# Antibody Fv variants against a bacterial RNA-binding S4 domain-containing protein

Target sequence: MSNVTAPGSVRVDSWIWAVRVLKTRSAATAASKAGHVRVNDERAKAAQPVRIGDEVRVRTGEGERILIVRRLIVKRVSAPVAAECFEDLTPPPPPREERVLTAVRDRGAGRPTKKDRRDIDRLLGEHPGP

Starting Fv, numbered sequentially along each chain: VH: EVQLVQSGAEVKKPGSSVKVSCKASGGTFSKYFISWVRQAPGQGLEWMGVILLIRGFINYAQKFQGRVTITADESTSTAYMELSSLRSEDTAVYYCARSPEPLGYPNPAYWGQGTLVTVSS VL: NFMLTQPHSVSESPGKTVTISCTRSSGSIDEYPVQWYQQRPGSAPTTVIYENNKRPSGVPDRFSGSIDSSSNSASLTISGLKTEDEADYYCQSLGENGTYAVFGGGTKLTVL

This is the structural model for those sequences.
């Protein structure tokens, strides 16, 4: 049974799981809590409602996804069906060198307190982090 | 009421092809996944492939790639599975099955009665 | 690609309870819904559990389904066994992107 027609909005964590951006609900909730989810260019809490036409950005281990909401669903679907639920505006992945540079900037900006981010040679293939 | 009615039993010679039909009722045909599953005598269920007509999506099990063709005709609400280059080990009951809801996942939910295909030399 | 492993056979007396396991070899059992089918000799399969633990209309509530994430498995439980429950039982789940299905090898249930 599908609940796609009931609400005028859906929680962002539920929606990004339902359209297969993240594999589990708990991963989607964790991504929101970690600041990896934005709705209309503002950081979104897990319960943040999304509506048709909103822009949702999700930073994942494979890069940032940028999606425009086209359908509101609350139940996870197969990939060919999920593709109908959004317009995908994600640009092609940047060259590897740009990814390393971006990761260094994110890690260095205002966060000298973590142990050390000195091992830059490990950025290739490593977690880009939460 | 969801019903899937398949074409009748067939006896085929090795090297030939068979085309089994599956007429579905209940709902907008093109919006449901139709799967094909076979069962050799005394054996388990073996997934062969699936179609979702409204999206033009078709997927085949690797084992059957190159020998199976799944098609559908919305005007008659009928799906077809054709298996070519038949061998004796293709002797089985062939089932079609429809997903439980429009779109979603291609899980078999409603099953046709089965079509026995016997390949004998 | 993955396998769903079921015991080949199980048996139990009328009135008792049986549990049939279905273990997923790779990927998470939690990611895709699990179905269970009953097949009596000479008949097409019929759905007894869908979406892990839901019963279609007409399936008695003595049939139940469950998921165990720690063992990466699903289970079909039939309580109050009746002789009419004697059948083959298959679990089914989906592979990558939800685009193909895999069946377990099947379990023959004997009610003695």
């Amino acid at each position: 049974m599908s609940n796609v027609t009931a609400p005028g909005s859906v929680r962002v964590d539920s929606w990004i799981w339902a359209v297969r951006v993240l594999k589990t609900r708990s991963a989607a909730t964790a991504a929101s809590k970690a600041g990896h989810v934005r709705v209309n260019d503002e950081r979104a809490k897990a319960a943040q409602p999304v509506r048709i036409g909103d822009e949702v950005r999700v930073r994942t281990g494979e890069g940032e996804r940028i999606l425009i909401v086209r359908r509101l669903i609350v139940k996870r679907v197969s990939a060919p069906v999920a593709a109908e639920c959004f317009e995908d505006l994600t640009p092609p992945p940047p060259p590897r060198e740009e990814r390393v540079l971006t990761a260094v900037r994110d890690r260095g900006a205002g966060r000298p307190t973590k142990k050390d981010r000195r091992d830059i040679d490990r950025l290739l293939g490593e977690h880009p982090g939460p | 009421e969801v019903q899937l009615v398949q074409s009748g039993a067939e006896v085929k010679k090795p090297g030939s092809s068979v085309k089994v039909s599956c007429k579905a009722s209940g709902g907008t045909f093109s919006k449901y996944f139709i799967s094909w599953v076979r069962q050799a005598p005394g054996q388990g269920l073996e997934w062969m492939g699936v179609i979702l007509l409204i999206r033009g999506f078709i997927n085949y099990a690797q084992k059957f790639q190159g020998r199976v063709t799944i098609t559908a005709d919305e005007s008659t609400s009928t799906a077809y599975m054709e298996l070519s280059s038949l061998r004796s080990e293709d002797t089985a009951v062939y089932y079609c099955a429809r997903s439980p809801e429009p779109l979603g996942y291609p899980n078999p939910a409603y099953w046709g009665q089965g079509t026995l295909v016997t390949v004998s030399s | 690609n993955f396998m769903l492993t079921q015991p080949h056979s199980v048996s139990e007396s009328p009135g008792k309870t049986v549990t049939i396991s279905c273990t997923r070899s790779s990927g998470s059992i939690d990611e895709y819904p699990v179905q269970w089918y009953q097949q009596r000799p000479g008949s097409a399969p019929t759905t007894v559990i869908y979406e892990n633990n839901k019963r279609p209309s007409g399936v008695p509530d003595r049939f139940s389904g469950s998921i165990d994430s720690s063992s990466n498995s699903a289970s079909l439980t039939i309580s109050g066994l009746k002789t009419e429950d004697e059948a083959d039982y298959y679990c089914q789940s989906l592979g990558e992107n939800g685009t193909y299905a895999v069946f377990g090898g099947g379990t023959k249930l004997t009610v003695l």

All structures and binding effects described here were computed, not measured.

## Round 1: heavy-chain p.Tyr105Phe

Heavy-chain Tyr105, in CDR-H3, hydrogen-bonded to target Arg20 and lay against Arg76, Val77 and Ser78. Replacement with Phe was predicted to impair binding severely, so the starting design remained the current lead. No reliable pose emerged, but the lost hydroxyl had probably mattered for holding Arg20.

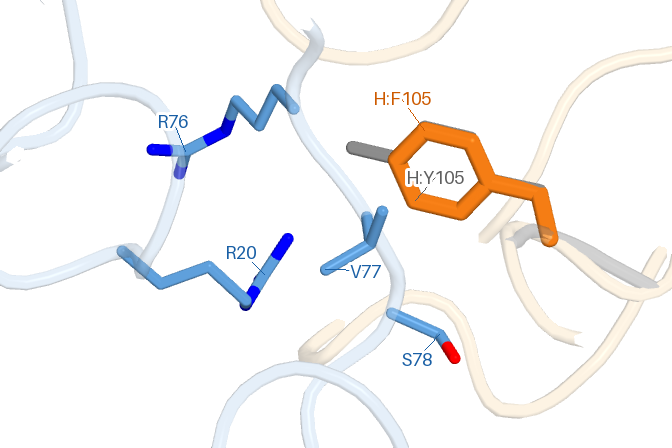
Heavy-chain p.Tyr105Phe on the earlier pose, with the old side chain gray, the new one orange, and target Arg20, Arg76, Val77 and Ser78 blue. Throughout, dashed lines are the polar contacts of just the one model drawn; the text goes by what most predictions agree on, which may be fewer bonds.

## Round 2: light-chain p.Asn97Asp and p.Thr99Leu

In CDR-L3, light-chain Asn97 touched target Ala79 and bonded to it backbone to backbone, while light-chain Thr99 rested on target Pro80. Together, the replacements had a strongly negative predicted effect and were dropped. The variant could not be placed confidently, and neither change could be blamed individually.

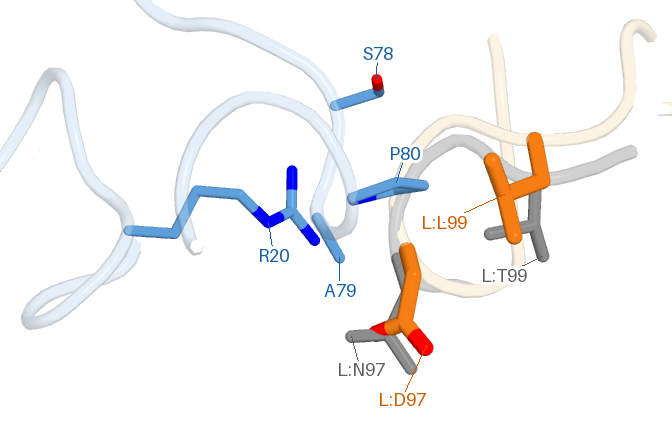
Light-chain p.Asn97Asp and p.Thr99Leu with target Arg20, Ser78, Ala79 and Pro80.

## Round 3: light-chain p.Tyr32Glu

Light-chain Tyr32, in CDR-L1, hydrogen-bonded to target Arg20. The Glu variant was expected to be a much stronger binder and became the current lead. In a shifted pose, Glu32 formed salt bridges with target Arg20 and Arg76, while light-chain Glu31 lost its bridge to Arg76. A carboxylate apparently suited these positively charged arginines better than a neutral phenol.

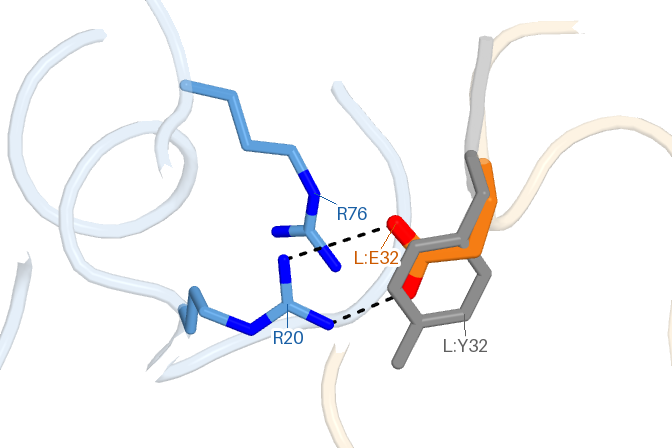
Light-chain p.Tyr32Glu in the new pose, with target Arg20 and Arg76.

## Round 4: heavy-chain p.Tyr105Asn and light-chain p.Glu32Asp

Heavy-chain Tyr105 now hydrogen-bonded to target Arg20 and Arg76 and covered residues 76–78; light-chain Glu32 paired with the same arginines. The double replacement was predicted to improve binding and was carried forward.

The pose shifted, and light-chain Asn97 stopped packing against target Ala79. Asp32 kept the salt bridges, while Asn105 touched target Val77 and hydrogen-bonded to Arg20 and the backbone of Arg76 and Ser78. Its compact amide, both donor and acceptor, may have fitted this loop well, although neither replacement was tested alone.

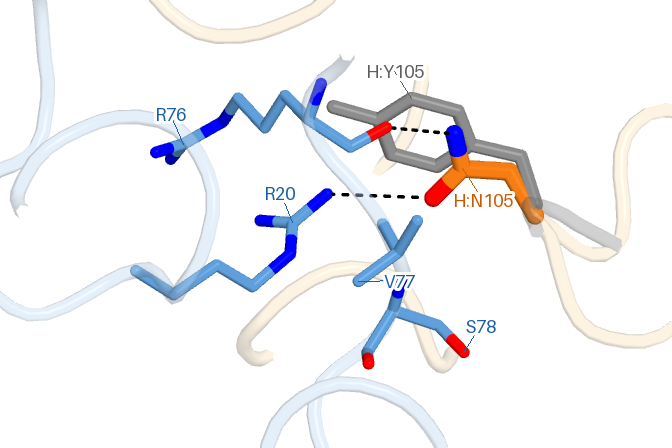
Heavy-chain p.Tyr105Asn in the new pose, with target Arg20, Arg76, Val77 and Ser78.

## Round 5: light-chain p.Asn97His

The backbone of light-chain Asn97 hydrogen-bonded to target Arg20 and Ala79. Histidine left predicted binding about the same and was not adopted. These bonds survived a shift in pose, presumably because they did not involve the replaced side chain.

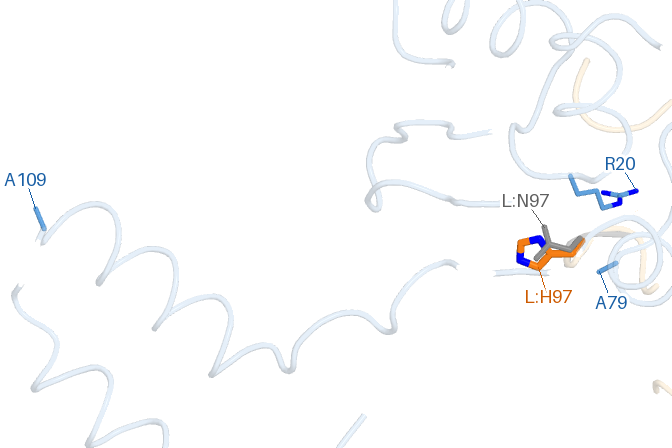
Light-chain p.Asn97His with target Arg20, Ala79 and Ala109.

## Round 6: light-chain p.Gly98Leu

Light-chain Gly98, in CDR-L3, only grazed target Arg20 and Ser78. Leucine was predicted to destabilize the complex greatly, and Gly stayed. No trustworthy pose was obtained. The added bulk may have crowded the interface, or the loop may have needed glycine's backbone freedom.

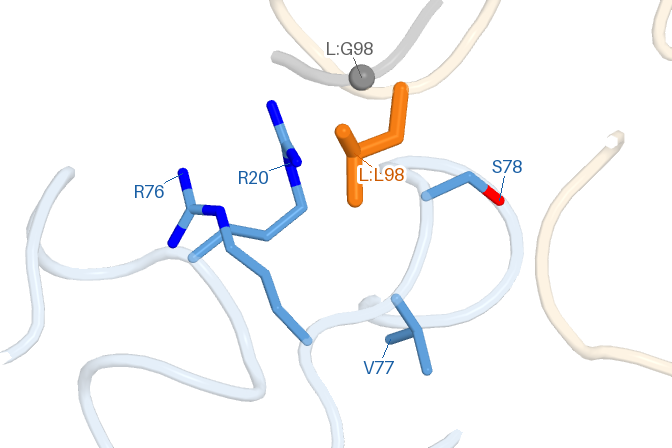
Light-chain p.Gly98Leu with target Arg20, Arg76, Val77 and Ser78.

## Round 7: light-chain p.Ala101Trp

Light-chain Ala101, in CDR-L3, had no persistent contact with the target. The Trp variant was expected to be a far weaker binder and was discarded.

Trp101 made no lasting contact either, but the pose moved. Heavy-chain Glu101 lost its salt bridge to target Lys75, and heavy-chain Gly104 its hydrogen bonds to target Ser78. Heavy-chain Leu103 and Pro106 and light-chain Glu51 gained contacts with target Arg71, Ser78 and Lys75, respectively. The large ring probably acted indirectly, by displacing CDR-H3.

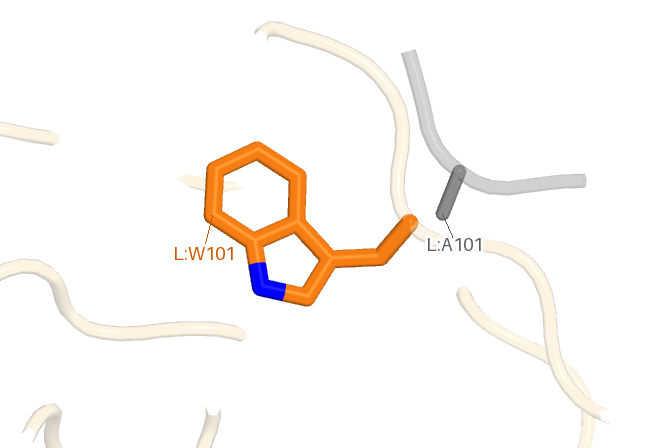
Light-chain p.Ala101Trp, with no target residue near enough to draw.

## Round 8: light-chain p.Asp32Ser

Light-chain Asp32 formed salt bridges with target Arg20 and Arg76. The predicted effect of Ser was strongly negative, so Asp was retained. Ser32 made no stable contact. In the shifted pose, heavy-chain Glu101 lost its bridge to target Lys75 and light-chain Glu31 its backbone bond to target Arg76, although light-chain Asn97 again packed against target Ala79. As in round 3, negative charge at position 32 appeared important.

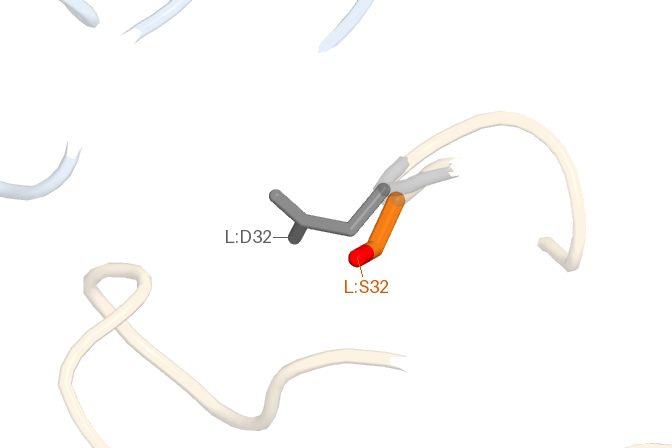
Light-chain p.Asp32Ser in the new pose, with no target residue close enough to show.

## Round 9: heavy-chain p.Glu101Arg

Heavy-chain Glu101, in CDR-H3, formed a salt bridge with target Lys75. Reversing its charge was predicted to impair binding, and the current lead stood. The Fv took a different pose with Arg101 near Lys75, suggesting that repulsion had replaced attraction.

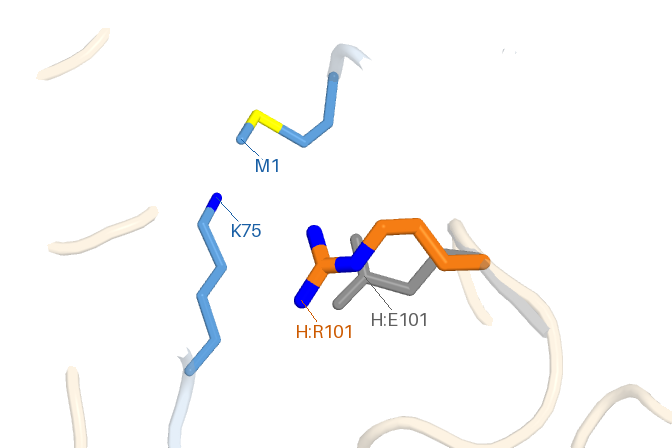
Heavy-chain p.Glu101Arg in the new pose, with target Met1 and Lys75.

## Round 10: light-chain p.Asn97Glu

Light-chain Asn97 held target Arg20 and Ala79 through its backbone. The predicted effect of Glu was essentially neutral, and Asn remained. The same hydrogen bonds persisted as the pose shifted, again suggesting that the side chain mattered little.

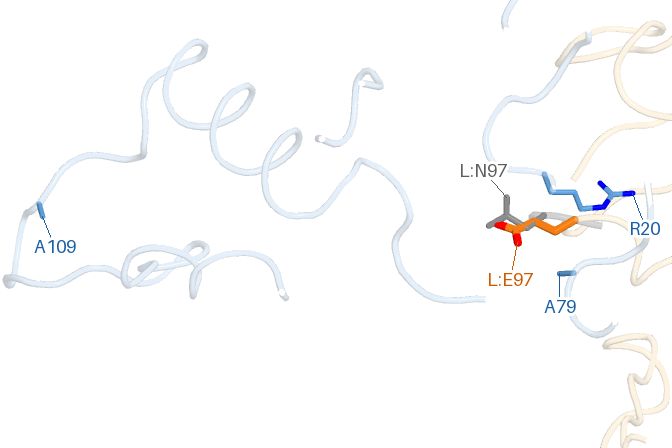
Light-chain p.Asn97Glu with target Arg20, Ala79 and Ala109.

## Round 11: light-chain p.Glu31Asp

Light-chain Glu31, in CDR-L1, leaned on target Lys23, and its backbone hydrogen-bonded to target Arg76. Shortening it to Asp was predicted to destabilize the complex sharply, so Glu was kept. The pose shifted, and Asp31 traded those contacts for a salt bridge with Lys23. Since the charge was unchanged, Glu's extra length probably mattered.

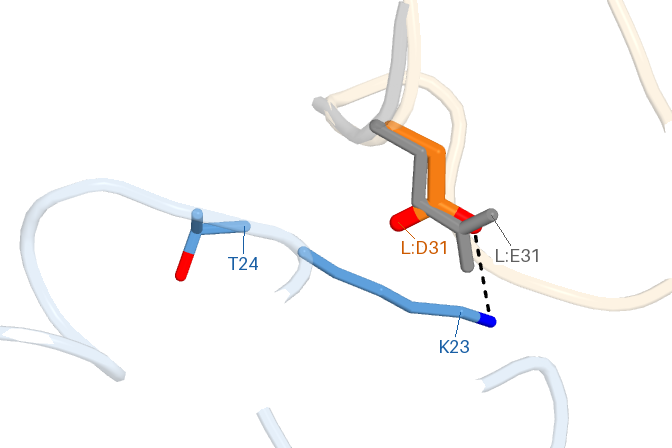
Light-chain p.Glu31Asp in the new pose, with target Lys23 and Thr24.

## Round 12: heavy-chain p.Asn105Phe

Heavy-chain Asn105 touched target Val77 and hydrogen-bonded to Arg20 and the backbone of Arg76 and Ser78. With Phe, a much weaker binder was expected, and the replacement was rejected. In a shifted pose, the ring lay across target residues 76–78 without hydrogen bonding. Together with round 1, this suggested that packing could not substitute for a polar group here.

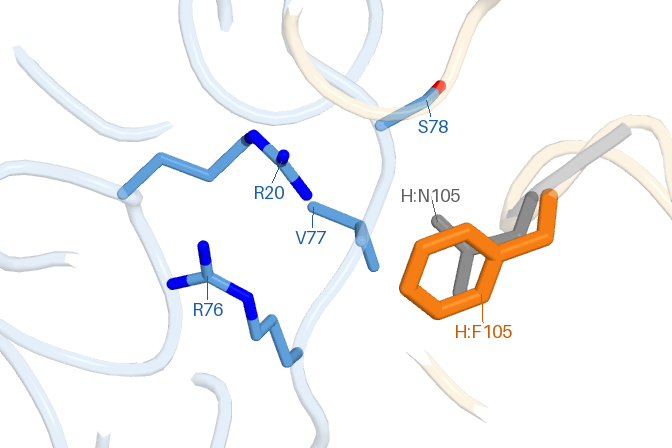
Heavy-chain p.Asn105Phe with target Arg20, Arg76, Val77 and Ser78.

## Round 13: heavy-chain p.Arg55Leu

Heavy-chain Arg55, in CDR-H2, lay against target Glu84 and formed a salt bridge with it. Leucine was predicted to stabilize the complex, and this variant became the current lead.

As the pose shifted, Leu55 nestled against Val81, Glu84 and Ile120 on the target's helices. Heavy-chain Lys31 gained contact with target Asp119, and heavy-chain Ile54 with target Asp116 and Ile120. The broader, more hydrophobic packing likely outweighed the lost salt bridge.

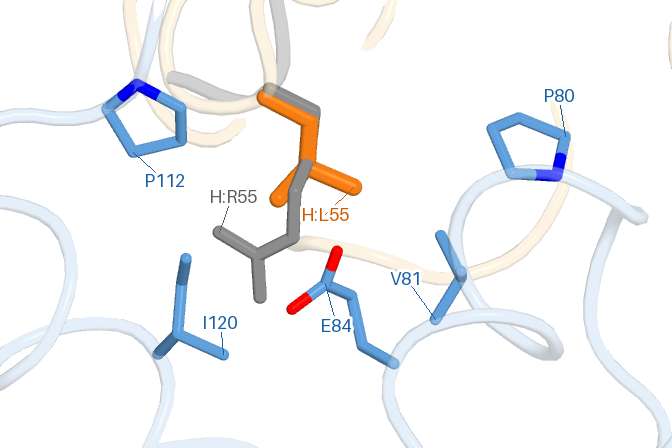
Heavy-chain p.Arg55Leu in the new pose, with target Pro80, Val81, Glu84, Pro112 and Ile120.

## Round 14: light-chain p.Asn97Asp

Light-chain Asn97 still bonded through its backbone to target Arg20 and Ala79. The Asp variant was expected to bind about equally well and was not kept. Asp97 retained the Ala79 bond and packed there, but lost the Arg20 bond. Heavy-chain Phe57 reached target Arg105, and heavy-chain Tyr60 reached target Val104 and Asp106. This tolerance pointed to p.Thr99Leu, or the combination, as the problem in round 2, though the background had since changed.

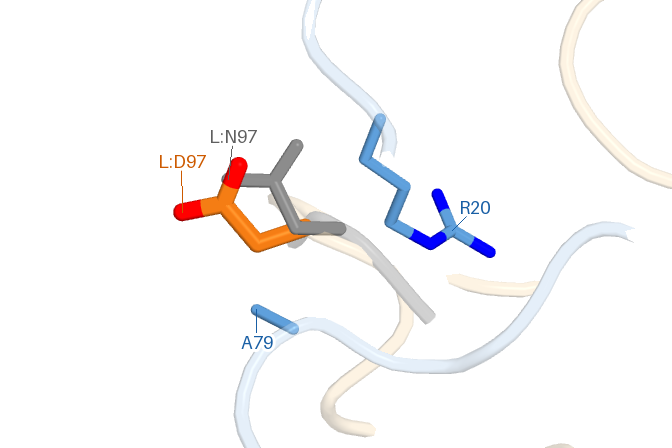
Light-chain p.Asn97Asp with target Arg20 and Ala79.

## Round 15: heavy-chain p.Phe33Leu

Heavy-chain Phe33, in CDR-H1, sat against target Ser78 and Val81. Leucine was predicted to impair binding and was set aside. It made no consistent contact, probably because it lacked the ring's reach.

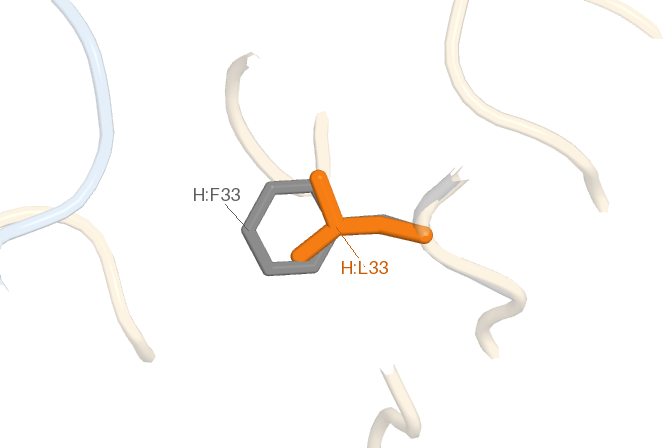
Heavy-chain p.Phe33Leu in the new pose, with no target residue within drawing distance.

## Round 16: heavy-chain p.Phe57Val

Heavy-chain Phe57, in CDR-H2, rested on target Pro80. The predicted effect of Val was negative, leaving the current lead unchanged. Val57 still touched Pro80, but heavy-chain Phe33 lost contact with target Ser78. Heavy-chain Trp47 newly met target Ala103, and heavy-chain Tyr60 met target Val104 and Asp106. An aromatic face may have covered the proline better than a small branched side chain.

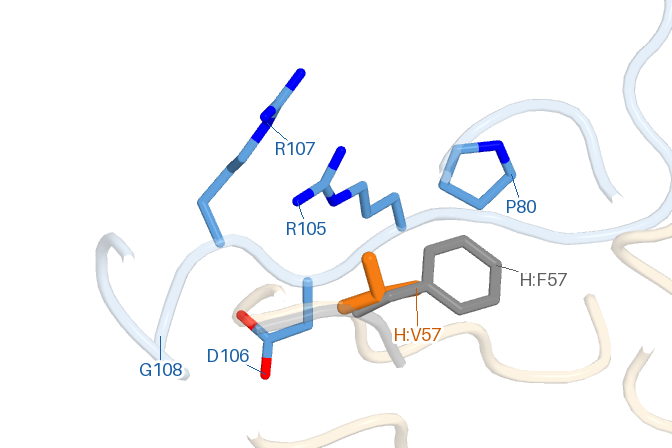
Heavy-chain p.Phe57Val with target Pro80, Arg105, Asp106, Arg107 and Gly108.

## Final design: heavy-chain p.Arg55Leu and p.Tyr105Asn, light-chain p.Tyr32Asp

The round 13 variant was the best overall. Its interface was modelled confidently, and it was expected to be a much stronger binder than the start.

Final sequence: VH: EVQLVQSGAEVKKPGSSVKVSCKASGGTFSKYFISWVRQAPGQGLEWMGVILLILGFINYAQKFQGRVTITADESTSTAYMELSSLRSEDTAVYYCARSPEPLGNPNPAYWGQGTLVTVSS VL: NFMLTQPHSVSESPGKTVTISCTRSSGSIDEDPVQWYQQRPGSAPTTVIYENNKRPSGVPDRFSGSIDSSSNSASLTISGLKTEDEADYYCQSLGENGTYAVFGGGTKLTVL

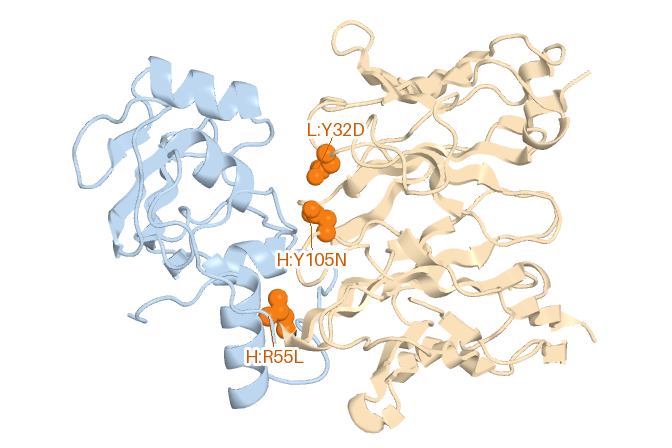
The final complex, with the target pale blue, the binder pale orange, and side chains differing from the start as orange spheres.

## What the predictions favored

Around the target's basic loops, the predictions favored acidic side chains: Asp or Glu at light-chain 32 facing target Arg20 and Arg76, Glu at heavy-chain 101 facing target Lys75, and Glu rather than Asp at light-chain 31. Heavy-chain 105 called for a hydrogen-bonding side chain, with Asn reaching the target's backbone.

On the target's helices, they favored hydrophobic packing: Phe at heavy-chain 33 and 57 against target Val81 and Pro80, and Leu at heavy-chain 55 against target Val81 and Ile120.

Light-chain 97, which bonded through its backbone, tolerated His, Glu and Asp as single replacements. The predictions argued against bulk at light-chain 98 and 101, loss of charge at light-chain 32, positive charge at heavy-chain 101, and Phe at heavy-chain 105.